Designing a small helical binder for a DUF507 protein

How can a binder cover an oily surface bordered by charges? That is the problem posed by this DUF507 domain-containing protein from Candidatus Kerfeldbacteria, whose helices offer aliphatic side chains among acids and arginines. Every structure and outcome here comes from computer prediction, with nothing measured in an assay.

The target sequence: MNGEYESRPDFLKNPGNRLAREIELIMTDVEKSDVPEILHAVTSEIPRVLDEALLSGALTDEQKSEMLRRISDIRQDAGRLPESDEKQMVMGAFRGIQARLGE

The starting binder, 94 residues long: SAERRLYMRIRVELFRLDLWIFEQALNFLFRRIRRARTEEERERYRRKLIRLAERADRMMNEALAGSRSEEERRAKEELVREFRRFLERLREEV

Predicted complex (target, then binder):
């Protein structure tokens, strides 16, 4: 608690900190829905480790193609989910990951 | 229900993908360590490898803790066991 309240007035005045707080609240709300782990994985965890791998040059073209195939399979399963705003967020996040790989 | 099982399958498959990406990045760093020409270069890659392995460990613990059912936890535990075998082999070679 102390660290978060240490600069409470500054936190509220700083646009970057307000944005970070808003993202945290969205992620908390997602965790309460039917797809919390899915949305977190496709919007945060996978992009983060993927960007690190891409920046380091760790992925060959063959590995990028394999990842695209795996993402496509998961995306097909995700497409079978009941229609919802959360589903659309997940589908959008998959497209974002695929775009990163197509570069 | 069929819907809940679909959600679980997607969560487990995303976890598998996450681990696969970590594995590729760790293999890459390991190869850089083996090919390093100076101790400074080797240590730089070793530090990156250790940090990345620690991130993978935290991610695995969070994924297990977030499991919604015993079936989901067991599926994830199987993947964790496979990944930890990979880490043990990597540690022995570094």
């Amino acid at each position: 608690m102390n660290g978060e309240y240490e600069s409470r007035p500054d936190f509220l005045k700083n646009p970057g900190n307000r944005l970070a707080r808003e993202i945290e609240l969205i992620m908390t709300d997602v965790e309460k829905s039917d797809v919390p782990e899915i949305l977190h994985a496709v919007t945060s965890e996978i992009p983060r480790v993927l960007d690190e791998a891409l920046l380091s040059g760790a992925l060959t073209d063959e590995q990028k193609s394999e990842m695209l195939r795996r993402i496509s399979d998961i995306r097909q399963d995700a497409g079978r989910l009941p229609e919802s705003d959360e589903k659309q967020m997940v589908m959008g996040a998959f497209r974002g990951i695929q775009a990163r790989l197509g570069e | 229900s069929a819907e809940r099982r679909l959600y679980m399958r997607i969560r487990v498959e995303l976890f598998r993908l996450d681990l696969w990406i970590f594995e590729q990045a760790l293999n890459f760093l390991f190869r850089r360590i083996r090919r390093a020409r100076t101790e400074e270069e080797r240590e730089r890659y070793r530090r990156k490898l250790i940090r990345l392995a620690e991130r993978a460990d935290r991610m695995m613990n969070e994924a297990l803790a977030g499991s919604r059912s015993e079936e989901e936890r067991r599926a994830k535990e199987e993947l964790v066991r496979e990944f930890r075998r990979f880490l043990e082999r990597l540690r022995e070679e570094v």

The binder lays its first helix along the site, from target P82 at one end to the loop around target G57 at the other. All replacements are in the binder, and each candidate is compared with the running best, initially the starting design.

Would you keep E3L+Y7L+R11A+E13K or drop it? Keep it; predicted binding improves greatly, making this the running best. In the first helix, L3 inherits the contact with target P82, L7 holds target D34, I38 and L81 but releases V35, and A11 only grazes target E37 and I38, where arginine rested. K13 stays against target I74 and adds salt bridges to D73 and D77. Swapping an acid for a base plausibly suits that acidic patch, but no single replacement can be credited.

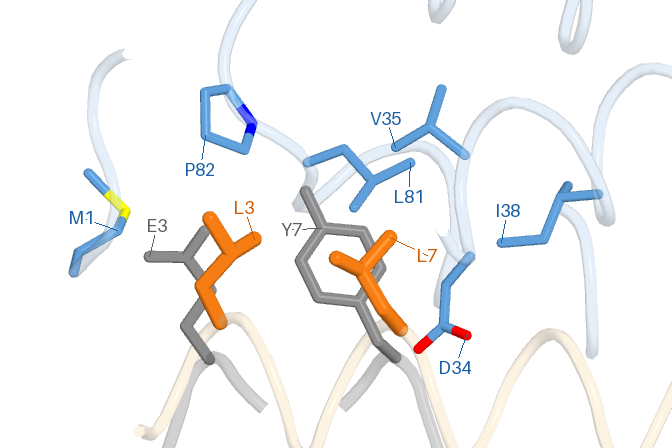
Y7L and E3L near target D34, V35, I38, L81 and P82, with old side chains gray, new ones orange and target residues blue. Each close-up shows one of several predicted models, with close polar atoms joined by dashes; the text follows the consensus of the predictions, so the two can differ.

Can you say whether M59Y hurts or helps? It hurts predicted binding. M59, in the binder's second helix, leans on target E45, whereas tyrosine finds no lasting contact. A flexible methionine may fit where a rigid ring cannot.

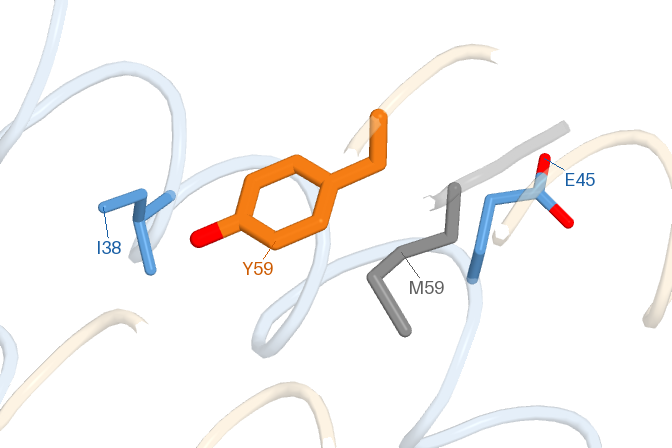
M59Y with target I38 and E45.

Would L14Q leave the binder holding the target any differently? Yes, far more weakly in the prediction. L14 sits midway along the first helix, among target I38, A41, V42, I74 and F94. With glutamine, no reliable bound arrangement emerges, probably because a polar amide is costly to bury in so oily a pocket.

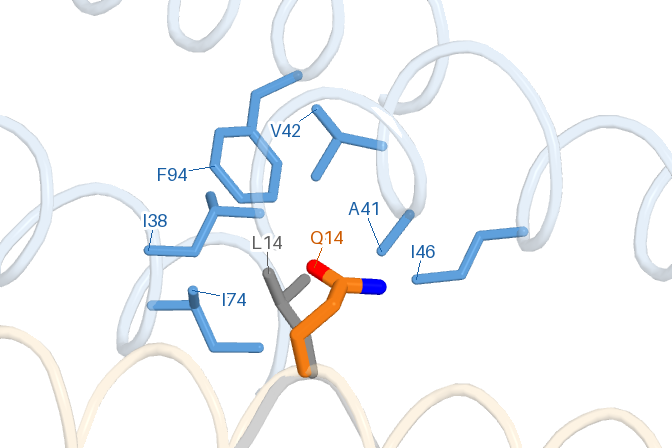
L14Q laid onto the earlier pose, among target I38, A41, V42, I46, I74 and F94.

Which binds more strongly, R4E or the running best? The running best, as modelled. R4, near the binder's amino terminus, only brushes target D34, and glutamate makes no stable contact. Reversing the charge near an acid may be unfavorable, though so faint a contact explains little.

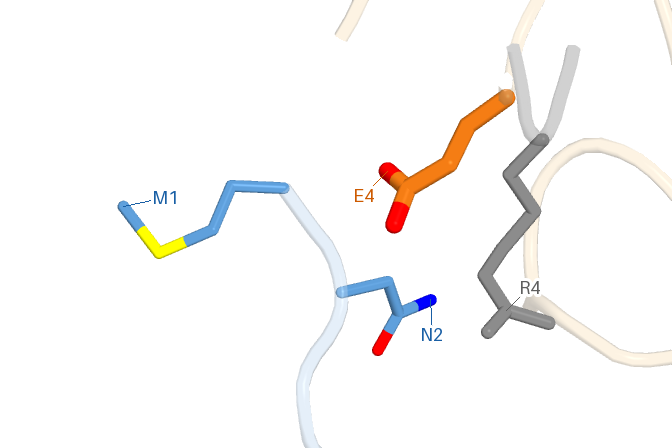
R4E with target M1 and N2.

Does L6I+M8G+R9M+F28K help or hurt? It hurts predicted binding badly, leaving no dependable pose. In the running best, L6 rests on target D77, R80 and L81, R9 pairs with target D77, and F28 covers target S56, G57 and A58. M8 has no regular partner, but glycine there could loosen the helix. Any of these replacements might contribute.

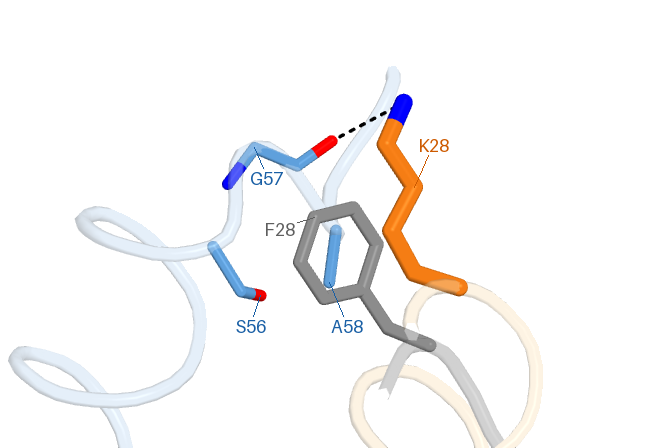
F28K with target S56, G57 and A58.

Is R55W one to keep or drop? Keep it; computed binding improves, and it becomes the running best. In the second helix, R55 forms a salt bridge with target E52. Tryptophan instead lies against target R48, V49 and E52 and hydrogen-bonds to E45, while binder L7 lets go of target D34. The broad indole seems well suited to covering valine and the carbon stems of charged residues while offering an NH to an acid.

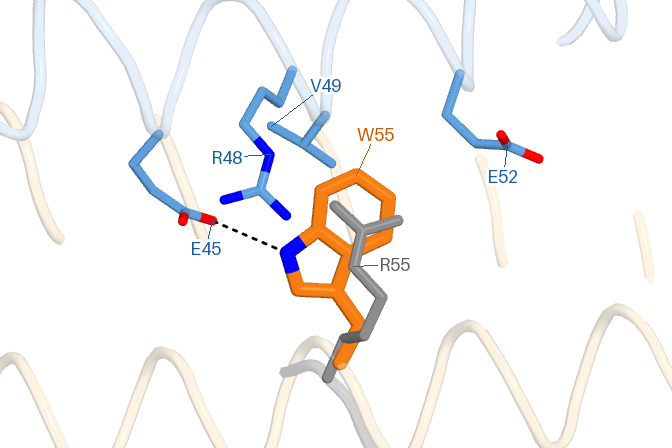
R55W with target E45, R48, V49 and E52.

Would you say W55E hurts or helps? It sharply hurts predicted binding. Glutamate retains none of tryptophan's contacts, the binder shifts, and its D18 parts from target E45. Besides covering less surface, an acid is probably repelled by target E45 and E52, which arginine and tryptophan both avoid.

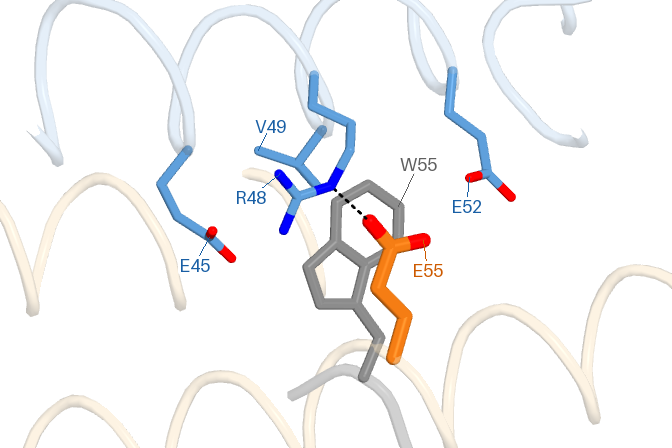
W55E with target E45, R48, V49 and E52.

Would F28H change how the binder holds the target? Yes, it is expected to bind much more weakly. Histidine still meets target S56 and A58 but misses G57. The pose moves: binder R68 gains a salt bridge to target E37, while binder L14 loses target A41 and binder D18 loses target E45 and I46. The larger, nonpolar phenyl ring may anchor this end of the helix better.

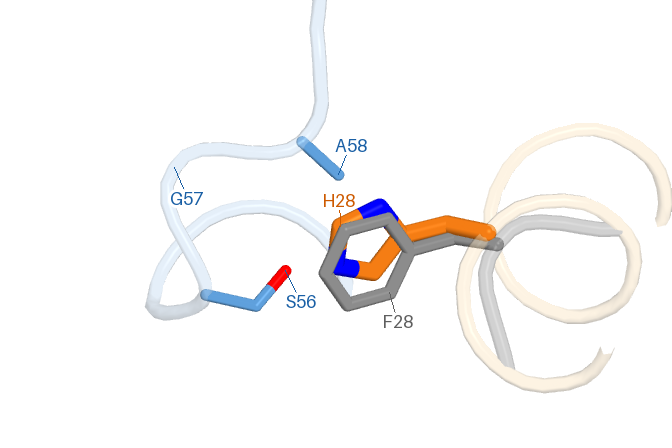
F28H with target S56, G57 and A58.

How does D18A+F28H+F30H+R34L rank against the running best? The running best is predicted to bind far more strongly. A18 retains target I46 but not E45. H28 covers the same loop as phenylalanine and hydrogen-bonds to the backbone of target S56, while binder positions 30 and 34 remain unengaged. The binder slides, pulling its I10 and L14 off target I38. F28H is already costly alone, so the other replacements' effects are unclear.

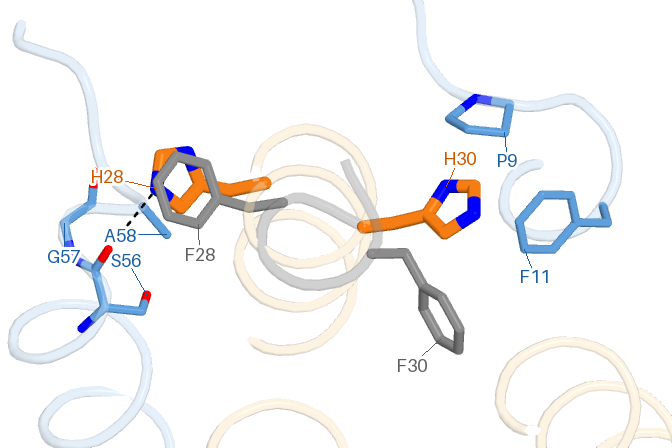
F28H and F30H with the old binder laid onto the new pose, showing target P9, F11, S56, G57 and A58.

Does R9N+A11I+D18N+F28T help or hurt? It hurts modelled binding greatly. N9 loses the salt bridge to target D77, I11 reaches target I38 and L39, and N18 keeps target I46 without E45. T28 leaves target S56 and G57, hydrogen-bonding to Q63 and the A58 backbone. The pose shifts and binder W55 loses its hydrogen bond to target E45. The new contacts apparently cannot repay these losses.

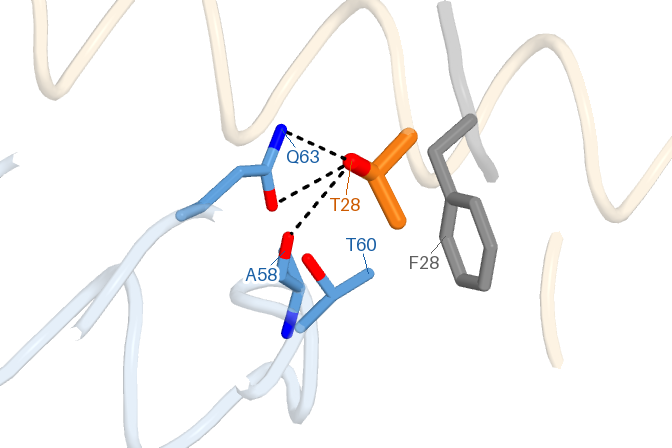
F28T with the old binder laid onto the new pose, showing target A58, T60 and Q63.

Should L3H+I10M+L17Q+R51L be kept or dropped? Drop it; predicted binding suffers severely, and no trustworthy complex forms. In the running best, L3 touches target P82, I10 nestles among target I38, D77, A78 and L81, and L17 lies against target M67, R70 and I74. Binder R51 has no fixed partner. Burying glutamine at 17 is a plausible cause, though it is not tested alone.

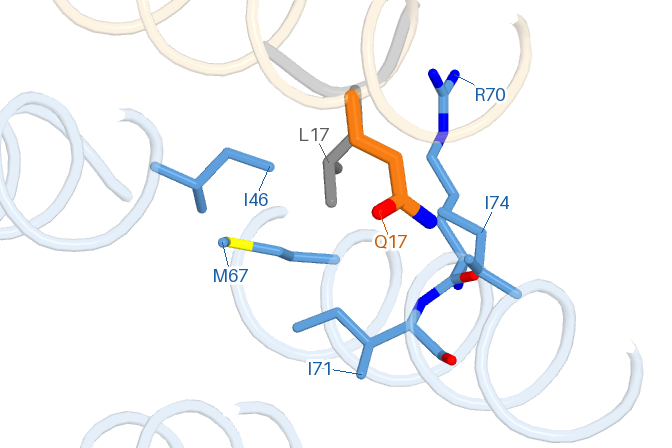
L17Q laid onto the earlier pose, among target I46, M67, R70, I71 and I74.

Can you tell whether L17S+A25V+F28M+R51Q hurts or helps? It hurts computed binding a great deal. Of their predecessors' contacts, S17 keeps only target M67 and M28 only target A58. V25 meets target A53 where alanine skimmed A58, and Q51 stays unengaged. Binder D18 also loses target E45 and I46. Reduced nonpolar coverage at 17 and 28 may outweigh what valine adds.

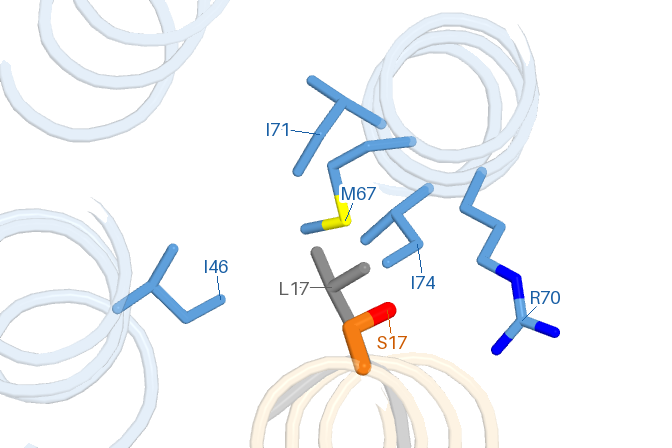
L17S with target I46, M67, R70, I71 and I74.

Would A11F make any difference to binding? Yes, the prediction is far weaker. Alanine just skims target E37 and I38, while phenylalanine reaches target I26, V30, A41 and V42. The binder moves, its L14 losing target A41 and its W55 losing the hydrogen bond to target E45. The ring seems to gain its contacts by unseating the rest of the interface.

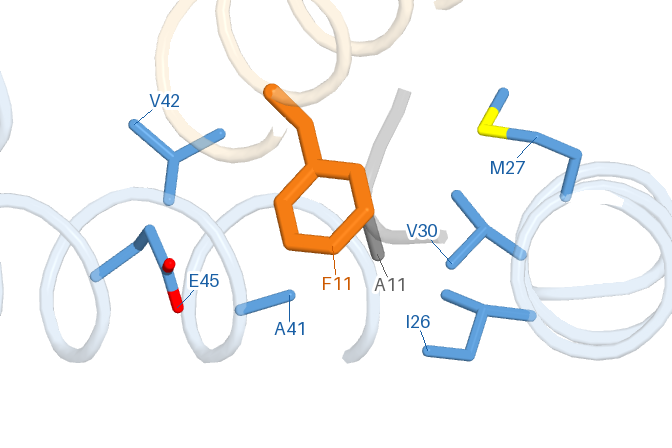
A11F with the old binder laid onto the new pose, showing target I26, M27, V30, A41, V42 and E45.

Which binds more strongly, K13N or the running best? Neither; they look equivalent in the prediction, and the running best stays. Asparagine still touches target I74 but gives up the salt bridges to D73 and D77. Those pairs evidently add little, perhaps because water competes for them. The earlier E13K, if it helped, may have done so by removing an acid.

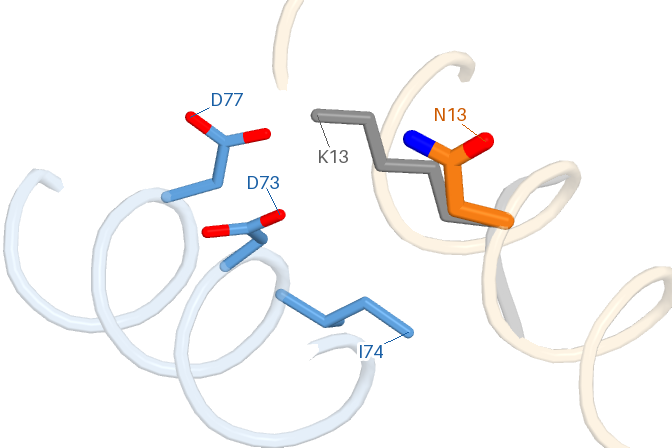
K13N with target D73, I74 and D77.

Does R9Y help or hurt? It hurts predicted binding heavily. Arginine's salt bridge to target D77 disappears, tyrosine finds no replacement contact, and binder D18 loses target E45. Although binder R9 and K13 reach the same acid, the arginine's pairing appears much harder to spare.

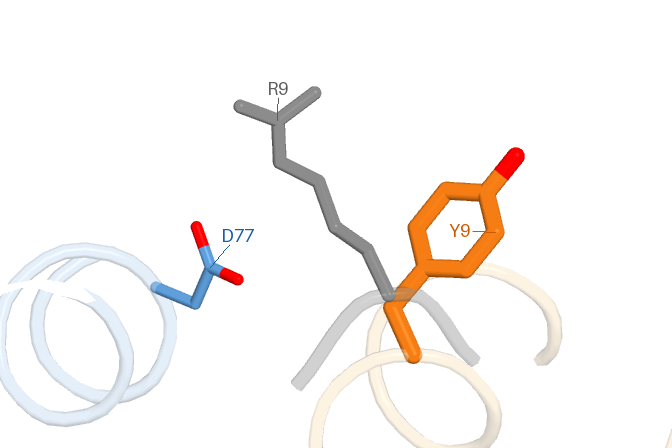
R9Y with target D77.

Would you keep or drop L6V+R16N+F22L+F28Q? Drop it; modelled binding falls steeply. V6 loses target R80 and only brushes D77 and L81, while Q28 retains just S56 of the target loop. N16 still grazes target R70, and L22 still meets target V49. Binder L14 also slips from target A41 and I46. Thinner contact at both ends of the helix is a likely, but unproven, cause.

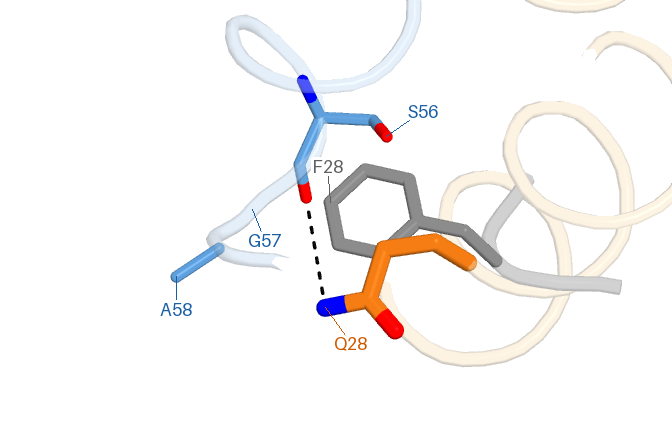
F28Q with target S56, G57 and A58.

Would you say L6E+R9H+R16W+K76Q hurts or helps? It greatly hurts predicted binding, and the binder adopts a different pose. E6 has only a faint contact with target L81, H9 loses target D77, and W16 loses the light touch on target R70. In the third helix, Q76 trades a salt bridge with target E37 for a hydrogen bond to target E22. Adding an acid and removing a base near target D77 could both be unfavorable.

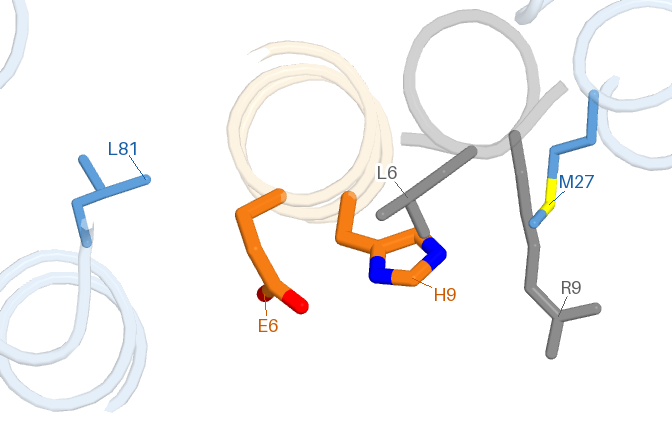
L6E and R9H with the old binder laid onto the new pose, showing target M27 and L81.

Would D18N leave the binder holding the target any differently? Yes, much more weakly as computed. Aspartate lies against target E45 and I46, so removing its charge might seem to relieve repulsion. Yet asparagine moves to target I46 and V49, and the binder shifts, drawing its I10 and L14 away from target I38. The contacts do not explain why the acid is preferred.

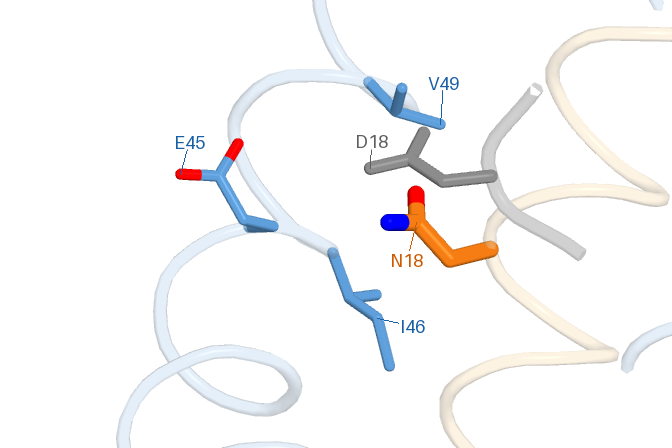
D18N with the old binder laid onto the new pose, showing target E45, I46 and V49.

How does A11I+K13R+D18H+W20L rank against the running best? The running best is expected to bind far more strongly. I11 reaches target I38 and L39, R13 keeps target I74 and D77 but not D73, and H18 loses target E45. W20 spans target Q63, E66, M67 and R70, whereas leucine meets only M67. The pose shifts, taking binder L6 off target D77 and R80. Several of these changes could share the blame.

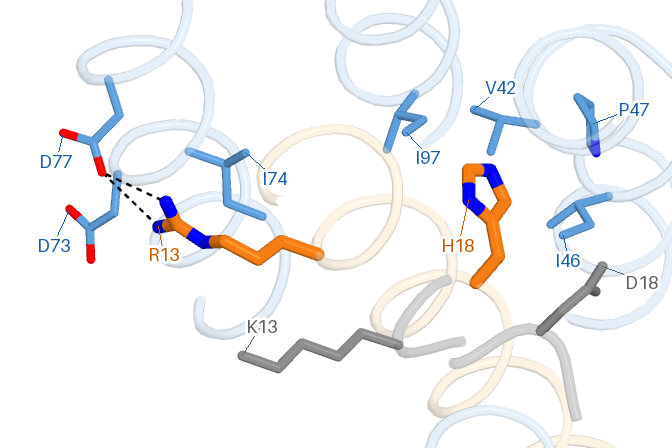
D18H and K13R with the old binder laid onto the new pose, showing target V42, I46, D73, I74 and D77.

The best design overall carries E3L+Y7L+R11A+E13K+R55W. It is predicted to bind far better than the start, with a confidently modelled interface.

Its sequence: SALRRLLMRIAVKLFRLDLWIFEQALNFLFRRIRRARTEEERERYRRKLIRLAEWADRMMNEALAGSRSEEERRAKEELVREFRRFLERLREEV

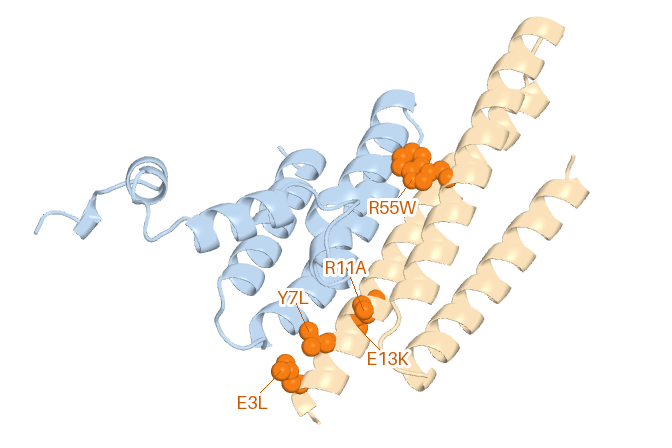
The final complex, with the target pale blue, the binder pale orange and side chains that differ from the start as orange spheres.

For this target, the predictions favor a nonpolar stripe along the binder's first helix. Single replacements support L14 in the pocket around target I38, V42, I74 and F94, and F28 over the target's S56 to A58 loop. Binder L6, I10, L17 and W20 extend that stripe, though they are only ever changed in groups. From the second helix, the predictions favor tryptophan at 55, over target V49 and its charged neighbors, and methionine over tyrosine at 59.

Charge needs judging position by position. Arginine at binder position 9 is favored for pairing with target D77, while position 13 accepts lysine or asparagine. Aspartate is preferred at 18 despite nearby target E45. The predictions discourage acids at binder positions 4 and 55, polar side chains at 14 and 28, and a bulky ring at 11, where added contacts come at the expense of the binder's overall fit.